Mutating an antibody against a Herpetosiphon AAA domain protein

The target is a NadR/Ttd14 AAA domain-containing protein from Herpetosiphon.

Target sequence: MSDQAETVVIVGPCAAGKTTLRQGLETHGIQARVIAQEHSGIRGLWRKHQANYVIYLDVDLPAVHERGRPTFPAWLHNQQQQRLQEARAAADIYLDTTKHSINDVLRRVLSVISN

Starting antibody Fv, with each chain numbered sequentially: VH: QVQLVESGGNVVQPGRSLRLSCTASGFTFSDYHMHWVRQAPDKGLEWVAIIYYSGGSTFYADSVKGRFTISRDNSKDTLYLQMNSLRAEDTAVYYCAKDLSGGLIRGIMDVWGQGTTVTVSS VL: DIQMTQSPSTLSASVGDRVTITCRASQSISNKVAWYQQKPGKAPKLLIYKASNLQSGVPSRFSGSGSGTEFTLTISGLQPDDFATYYCQQIRIPSTFGQGTKVEIK

The two are predicted to dock like this:
Amino acid sequence: MSDQAETVVIVGPCAAGKTTLRQGLETHGIQARVIAQEHSGIRGLWRKHQANYVIYLDVDLPAVHERGRPTFPAWLHNQQQQRLQEARAAADIYLDTTKHSINDVLRRVLSVISN
Amino acid sequence: QVQLVESGGNVVQPGRSLRLSCTASGFTFSDYHMHWVRQAPDKGLEWVAIIYYSGGSTFYADSVKGRFTISRDNSKDTLYLQMNSLRAEDTAVYYCAKDLSGGLIRGIMDVWGQGTTVTVSS
Amino acid sequence: DIQMTQSPSTLSASVGDRVTITCRASQSISNKVAWYQQKPGKAPKLLIYKASNLQSGVPSRFSGSGSGTEFTLTISGLQPDDFATYYCQQIRIPSTFGQGTKVEIK
Repeated sequence: MSDQAETVVIVGPCAAGKTTLRQGLETHGIQARVIAQEHSGIRGLWRKHQANYVIYLDVDLPAVHERGRPTFPAWLHNQQQQRLQEARAAADIYLDTTKHSINDVLRRVLSVISN
Repeated sequence: QVQLVESGGNVVQPGRSLRLSCTASGFTFSDYHMHWVRQAPDKGLEWVAIIYYSGGSTFYADSVKGRFTISRDNSKDTLYLQMNSLRAEDTAVYYCAKDLSGGLIRGIMDVWGQGTTVTVSS
Repeated sequence: DIQMTQSPSTLSASVGDRVTITCRASQSISNKVAWYQQKPGKAPKLLIYKASNLQSGVPSRFSGSGSGTEFTLTISGLQPDDFATYYCQQIRIPSTFGQGTKVEIK
């Protein structure tokens, strides 16, 4: 199913769990890319890939601090959120990782892609 | 049973404000995006706004952007629409609607309320 | 904004007829379309999502097809309960509806 069924793009702010989701998807044979839109002033960077799904992973600042970035500044988190606004609107799948463990996130994404 | 009940529709003069509420029951409200959709008399449907289930992301139709604010209180299972600077063309039945997939496939509305009527006239 | 152009605006049909309603998107939207039925004085009811998936509880005489810019709702063997107005919706933000198609008794 992996190479023909699904190619996905993953976007979201720092510490949202994007790399972990990519790794989990690849373990299940799904090609996935993490696009660093949160670090780019170039609009629409995620659109440059022909993905079957755009996945947006969200996270709040307290969770960023708990996930090993205890001094991550509010202004930078806000800047990342601003840079990500178009991707968040365009996402086929939106998941707030503040509410869900990474295993829950993977399971939910797989249920959409496999169906 | 999933149910949505709108309230707060009224007759108001242009330039005034009005706040609509939508009370949800029968599902875990905080797991689903929510929408407002309106329908002017004898006209089609017009999407107005969406709020994502975490409450942090909101998006609007151009016709209402800057005047309307969608919000939610997940502790009260309630969706709101604050409507400022009302115009005659805002006259419509306003529906709240539940997003189908809890964020997994966004934009499809599977359950709608009965609607509440807003009339903006001199 | 993506515009949805729905046709026809009105159609007259008899019970038992096969009815076809078309929506055209102003740009490609993949399968990101839903169809709704609305009766006078009532809220819309979801029929079809992702262009061709039948919502639970909707009779199998309803079907949807299409991808890209052209989408079709078909009612095979029209029933008295099916006389209503039908709307297509594209689901990208900002979302937009077609103008509606009223299906009337001939």

Every structure here, and every gain, loss or lack of change in binding, is a computational estimate rather than a measurement.

What happens when the starting design, our first parent, takes VH Y52W and VL I93V? VH Tyr52, in CDR-H2, hydrogen bonds to the backbone of target Arg88 and rests against that residue and target Tyr94. VL Ile93, in CDR-L3, touches target Ala89.

Prediction: Binding is sharply reduced, and no reliable bound structure emerges. Tryptophan is bulkier and lacks tyrosine's hydroxyl, while valine has less reach than isoleucine, so either could be responsible.

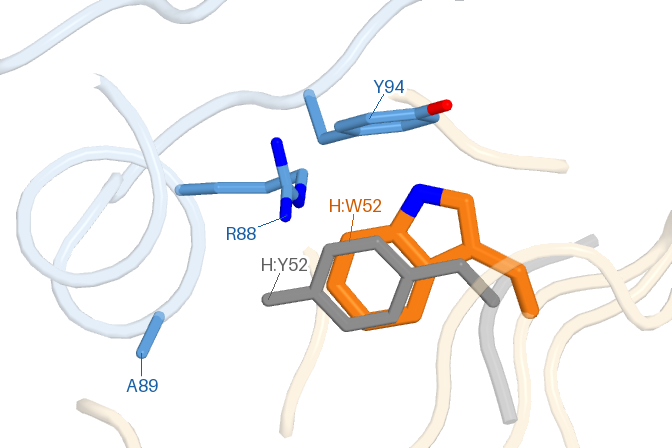
VH Y52W beside target Arg88, Ala89 and Tyr94, with the old side chain in gray, the new one in orange and target residues in blue. Each close-up shows one of several predicted models, with close polar atoms joined by dashes; the text goes by what most predictions agree on, which may be fewer bonds.

How does the parent respond to VH S57Y with VH R106W? Ser57, in CDR-H2, hydrogen bonds to target Arg88. Arg106, in CDR-H3, donates hydrogen bonds to the backbone of target Ala89 and Ala91.

Prediction: The pair is highly damaging, leaving the antibody's placement uncertain. Two large rings may be hard to fit where polar side chains sat.

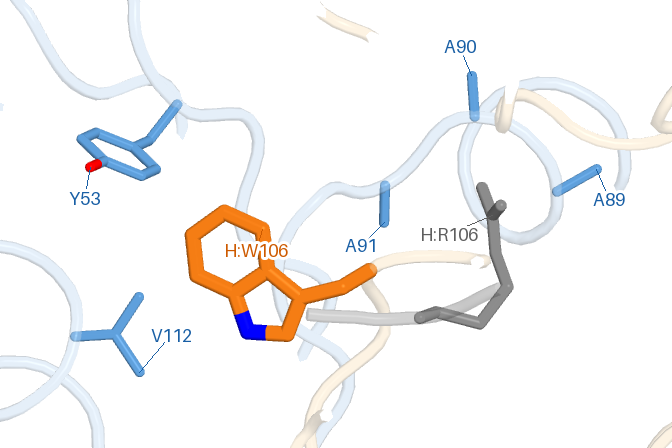
VH R106W with target Tyr53, Ala89, Ala90, Ala91 and Val112.

What about VH Y52F and VH G103D? The first removes the hydroxyl that bonds to target Arg88. Gly103, in CDR-H3, pairs backbone to backbone with target Tyr94, a strand residue.

Prediction: This variant is expected to be a weaker binder. Phe52 keeps the ring contacts, Asp103 forms a salt bridge with target Arg108, and VH Phe59 picks up target Gln85. Both original hydrogen bonds to the target backbone disappear, however, and the additions apparently cannot compensate.

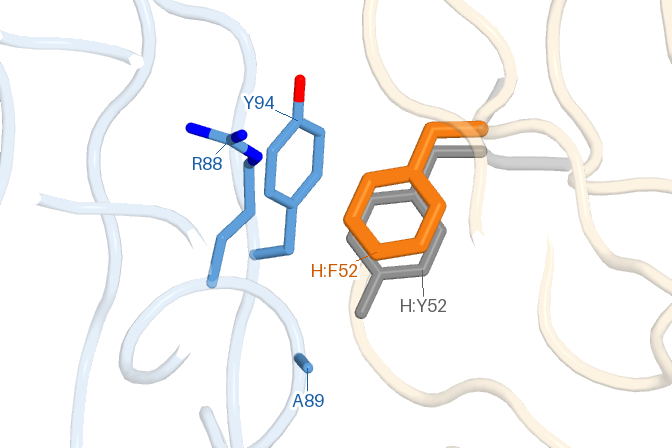
VH Y52F near target Arg88, Ala89 and Tyr94.

Where do VH H33W and VL I93E lead? His33, in CDR-H1, lies against target Tyr94, and VL Ile93 makes its nonpolar contact with target Ala89.

Prediction: Binding falls steeply, with no dependable model of the complex. Crowding at target Tyr94 and a charge beside the alanine's methyl group are both plausible causes.

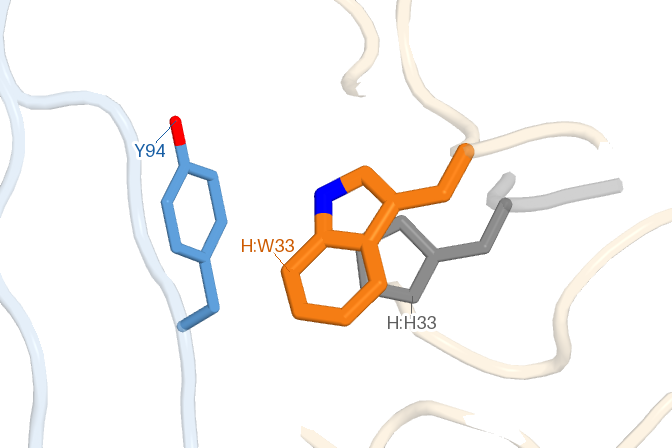
VH H33W next to target Tyr94.

What is the effect of VH Y53Q plus VH G103S? Tyr53, in CDR-H2, contacts target Tyr94, Asp96 and Lys99 and hydrogen bonds to the Asp96 backbone. Gly103 provides the main-chain link to target Tyr94.

Prediction: A much weaker binder is expected. Gln53 only grazes target Tyr94 and Asp96, while Ser103 bonds to target Arg108 and gives up the main-chain link. Both replacements for Gly103 lose that link, hinting that the loop needs glycine's flexibility, though losing the Tyr53 ring may matter as much.

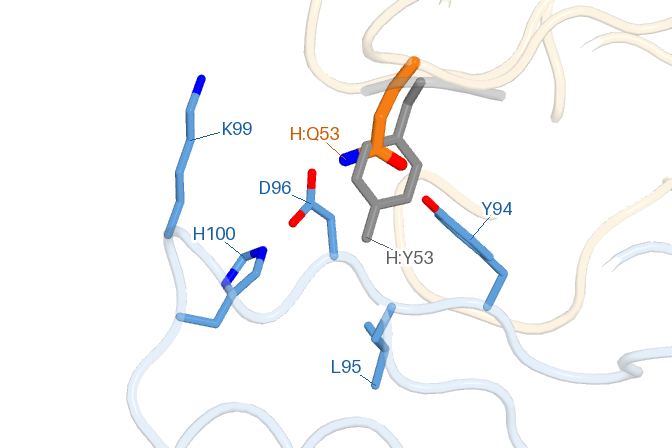
VH Y53Q among target Tyr94, Leu95, Asp96, Lys99 and His100.

How do VH S57K and VH R106H fare? They replace the serine bonded to target Arg88 and the arginine bonded to the backbone of target Ala89 and Ala91.

Prediction: Together they are severely damaging, and the binding mode is unresolved. Lysine would put a positive charge near target Arg88, and histidine may be a poor fit for the arginine's site.

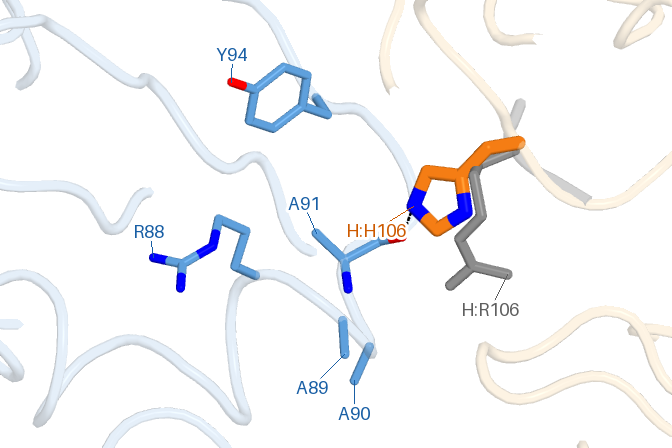
VH R106H with target Arg88, Ala89, Ala90, Ala91 and Tyr94.

What if CDR-H2 takes VH S57P and VH F59I? Both sit by a target helix, where Ser57 bonds to Arg88 and Phe59 covers Arg88 and Ala89.

Prediction: Binding is greatly reduced, and no convincing complex forms. Proline removes a hydroxyl and constrains the backbone, while isoleucine loses a flat aromatic face. Either could loosen the hold on this helix.

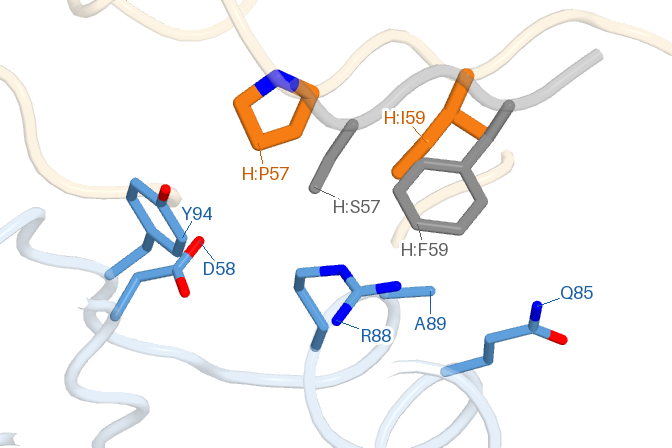
VH S57P and F59I with target Asp58, Gln85, Arg88, Ala89 and Tyr94.

What comes of VH H33N with VH R106P? His33 leans on target Tyr94, and Arg106 reaches the backbone of target Ala89 and Ala91.

Prediction: The result is a weaker binder. Asn33 makes no lasting contact, Pro106 settles against target Tyr94, and the backbone bond to that tyrosine passes from VH Gly103 to VH Leu104. This suggests a shifted CDR-H3, though the missing histidine contact could also contribute.

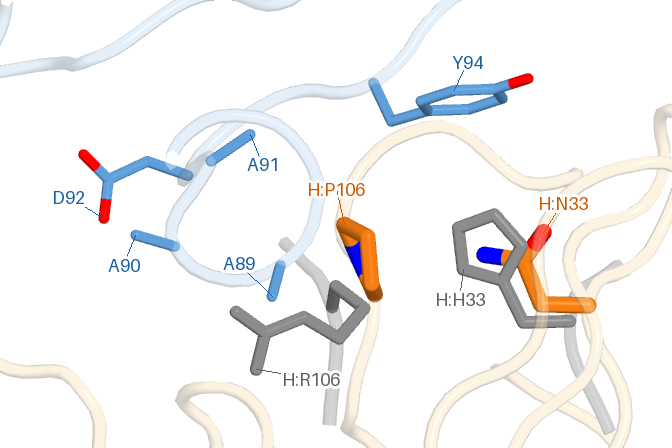
VH R106P and H33N with target Ala89, Ala90, Ala91, Asp92 and Tyr94.

What does VH H33W do alone? Only the histidine against target Tyr94 changes.

Prediction: Binding drops drastically, again without a trustworthy placement. This mutation is therefore enough to account for the earlier loss alongside VL I93E, whose own effect remains unknown. The space beside target Tyr94 is probably too tight for tryptophan.

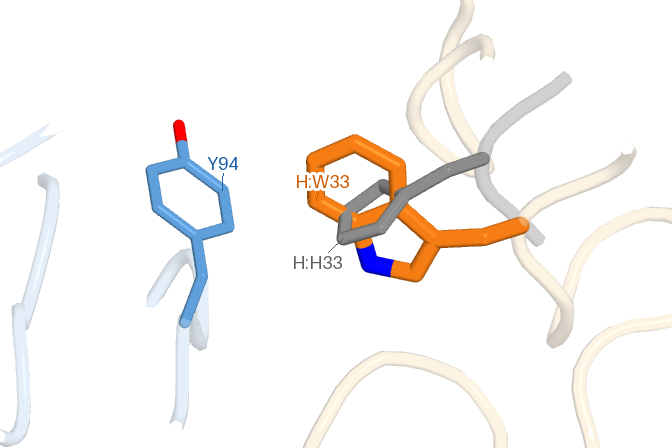
The single mutation VH H33W beside target Tyr94.

How does VH D31N combine with VH Y52V? Asp31, in CDR-H1, has no persistent target contact, whereas Tyr52 engages target Arg88 and Tyr94.

Prediction: The combination is damaging. Asn31 stays uninvolved, and Val52 touches only target Tyr94. VH Arg106 now bonds to the target Arg88 backbone, but VH Gly103 loses its link to target Tyr94. Valine is probably too short to bridge the two residues as tyrosine does.

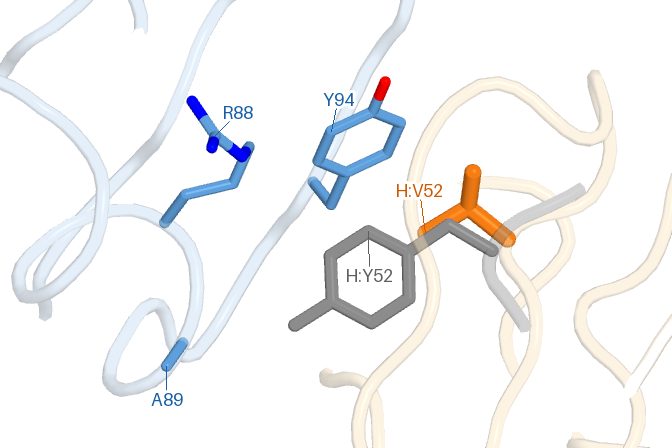
VH Y52V with target Arg88, Ala89 and Tyr94.

And VH S30E with VH Y52L? Ser30, in CDR-H1, just brushes target Lys99, while Tyr52 spans target Arg88 and Tyr94.

Prediction: Binding is reduced. Glu30 finds no steady partner, and Leu52 retains only target Tyr94. New bonds to the target backbone, from VH Arg106 to Arg88 and VL Lys50 to Asn115, do not make up the difference. Every replacement for Tyr52 lacks its hydroxyl, a plausible common cause, although none comes alone.

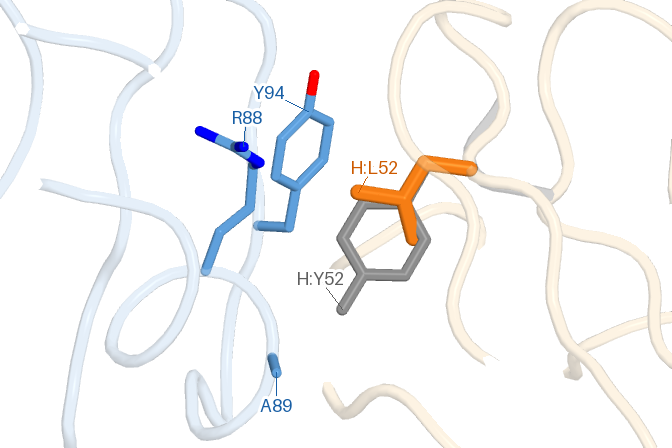
VH Y52L near target Arg88, Ala89 and Tyr94.

What happens with the CDR-H3 neighbors VH I105L and VH R106V? Ile105 touches target Val112 on a helix, and Arg106 uses its side chain to bond to the backbone of target Ala89 and Ala91.

Prediction: Binding is improved, and this variant becomes the parent. Leu105 contacts target Tyr53 and Asp92 as well as Val112, and Val106 pairs its backbone with target Asp92. Further backbone hydrogen bonds join VH Ser54 to target Tyr94, VL Lys32 to target Asn52, and VL Lys50 to target Val112. Valine favors an extended backbone and may help the loop lie along the target strand, but the credit belongs to the pair.

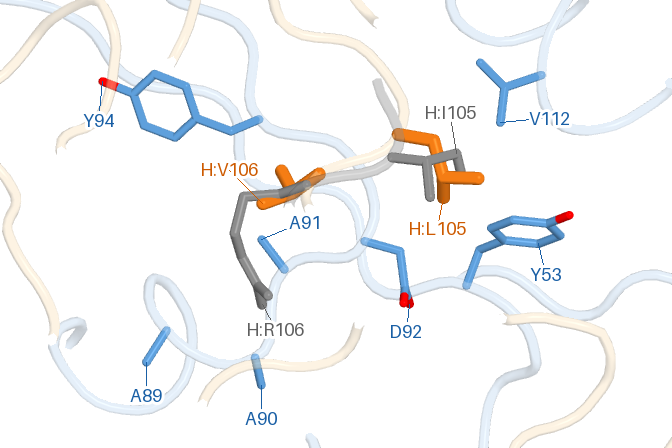
VH R106V and I105L with target Tyr53, Ala89, Ala90, Ala91, Asp92, Tyr94 and Val112.

What does VH S54Y do to this parent? Ser54, in CDR-H2, sits against target Asp96 and hydrogen bonds to it, while its backbone bonds to target Tyr94.

Prediction: A weaker binder is expected. Tyr54 spreads across target Asp58, Val59, Asp60, Tyr94 and Asp96 and bonds to the Asp60 backbone, and VH Asp31 gains a salt bridge with target Lys99. Yet the hydrogen bond to target Asp96 is lost. A small, well-placed hydroxyl seems to be worth more here than broad contact.

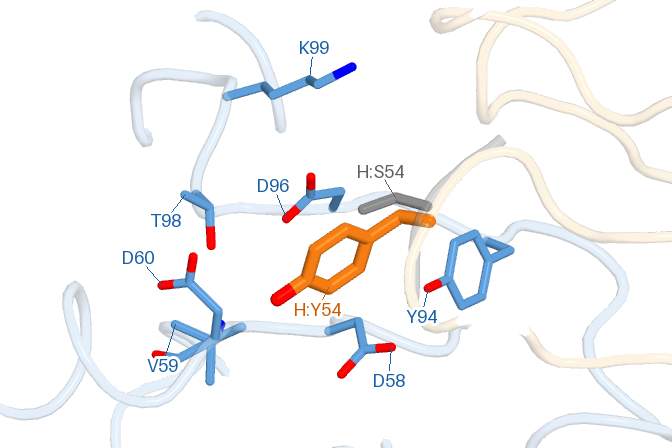
VH S54Y with target Asp58, Val59, Asp60, Tyr94, Asp96, Thr98 and Lys99.

How about VH G55R and VH I108V? Gly55, in CDR-H2, makes only glancing contact with target Asp58 and Tyr94. VH Ile108, in CDR-H3, has no stable target contact.

Prediction: The pair is advantageous and is carried forward. Arg55 forms salt bridges with target Asp58, Asp60 and Asp96, while Val108 stays off the target. VH Ser54 loses its backbone bond to target Tyr94, and VH Leu105 leaves target Asp92. A positive charge in this acidic patch is the likeliest benefit, though an indirect effect of Val108 cannot be excluded.

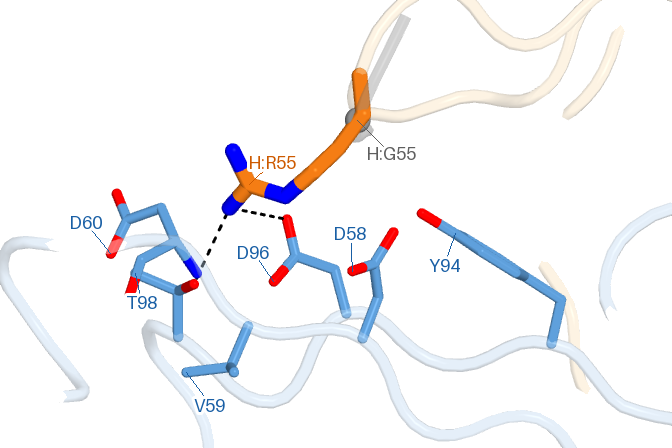
VH G55R with target Asp58, Val59, Asp60, Tyr94, Asp96 and Thr98.

What follows from VH S54Q and VH L105I? Ser54 bonds to target Asp96, and Leu105, here reverting to its starting identity, rests on target Val112.

Prediction: Binding is strongly reduced. Gln54 touches target Asp96 and Lys99 without the hydrogen bond, and the VH Asp31 salt bridge to target Lys99 reappears. Ile105 keeps target Val112, but VH Val106 stops packing against target Asp92 and Ile93, and VL Lys32 releases target Asn52. Losing serine's bond and unsettling CDR-H3 may both contribute.

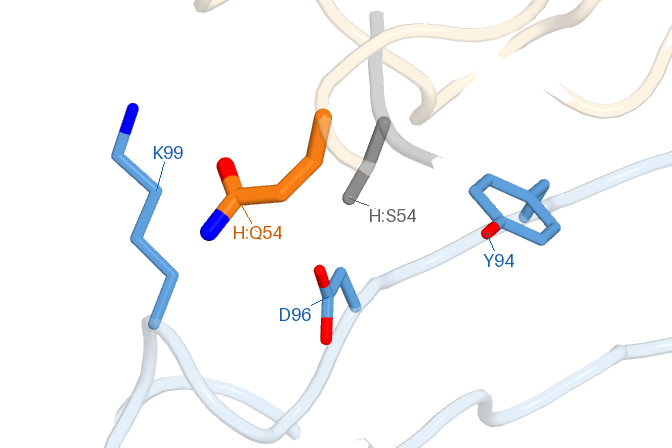
VH S54Q beside target Tyr94, Asp96 and Lys99.

Does VH D99G make a difference? VH Asp99, at the base of CDR-H3, has no sustained contact with the target.

Prediction: Binding is improved, making this the new parent. Gly99 does not engage the target either, but CDR-H2 adjusts. VH Tyr53 bonds to target His100, and VH Ser54 regains its backbone bond to target Tyr94 and touches target Lys99. Target Asp96 loses its packing with VH Tyr53 and its salt bridge with VH Arg55. No direct contact explains the gain; removing a charge or freeing the loop may let the antibody seat better.

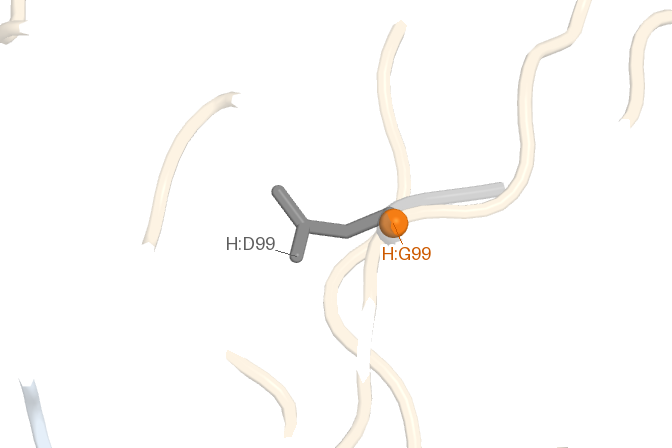
A close-up of VH D99G, with no target residue near enough to be drawn.

What is the effect of VH V106D? Val106 pairs its backbone with target Asp92 and nestles against target Asp92 and Ile93.

Prediction: This is expected to be a far weaker binder, so the parent stays. Asp106 only skims target Arg88, Ala91, Asp92 and Tyr94. Target Asp92 gains a backbone bond with VH Leu105 and a salt bridge with VL Lys32, but VL Arg92 lets go of target Ala51 and Asn52, and VH Ser54 loses its bond to target Tyr94. A negative charge is probably unwelcome so close to target Asp92.

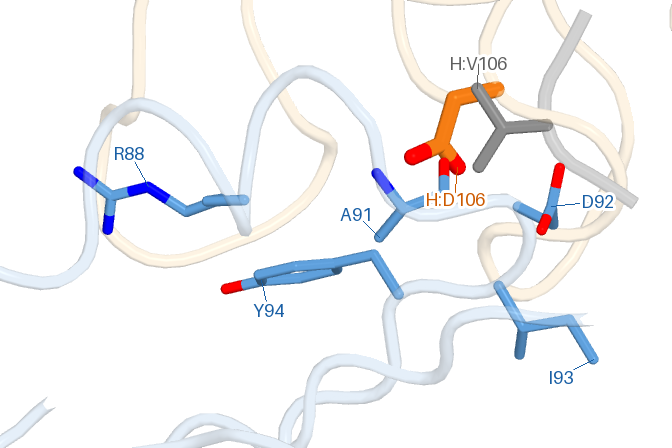
VH V106D with target Arg88, Ala91, Asp92, Ile93 and Tyr94.

The best design overall carries VH G55R, D99G, I105L, R106V and I108V, with VL unchanged. Its interface is modelled with confidence, and it is predicted to bind far better than the starting antibody.

Final sequence: VH: QVQLVESGGNVVQPGRSLRLSCTASGFTFSDYHMHWVRQAPDKGLEWVAIIYYSRGSTFYADSVKGRFTISRDNSKDTLYLQMNSLRAEDTAVYYCAKGLSGGLLVGVMDVWGQGTTVTVSS VL: DIQMTQSPSTLSASVGDRVTITCRASQSISNKVAWYQQKPGKAPKLLIYKASNLQSGVPSRFSGSGSGTEFTLTISGLQPDDFATYYCQQIRIPSTFGQGTKVEIK

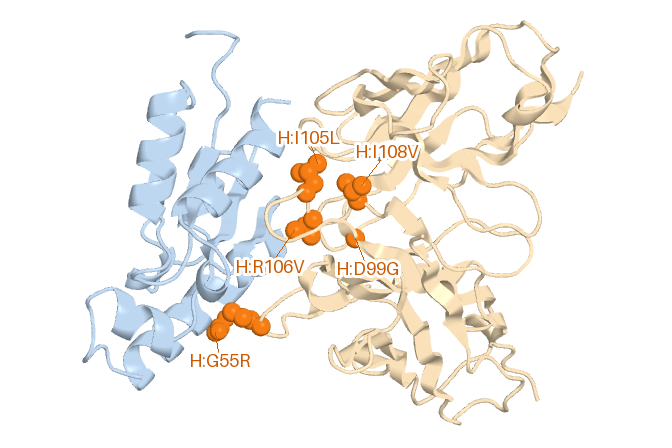
The final complex, with the target in pale blue, the antibody in pale orange and the side chains that differ from the start as orange spheres.

So what does this target want? The predictions favor a binder centered on target Asp92 through Asp96, with VH Gly103 and Val106 pairing their backbones with target Tyr94 and Asp92. Around target Tyr94 they favor VH His33 and tyrosines at VH 52 and 53, whose hydroxyls can reach the target backbone. VH Phe59 covers target Arg88 and Ala89, and nonpolar VH Leu104 and Leu105 cover target Val112.

On the acidic side, the predictions favor a small hydrogen bond donor at VH 54 for target Asp96 and an arginine at VH 55 for target Asp58 and Asp60. Glycine is preferred to aspartate at VH 99. VL Lys32, Lys50 and Arg92 add bonds to the target backbone around Asn52 and the C-terminus, and VL Arg92 forms a salt bridge with target Asp92.

The clearest things to avoid are tryptophan at VH 33, a bulky residue at VH 54 and aspartate at VH 106. Replacing VH Tyr52, Tyr53, Ser57, Phe59 or Gly103 also looks unfavorable, though that evidence comes only from paired mutations. Extra contacts, even salt bridges, are not predicted to help when they cost the hydrogen bonds that position the loops.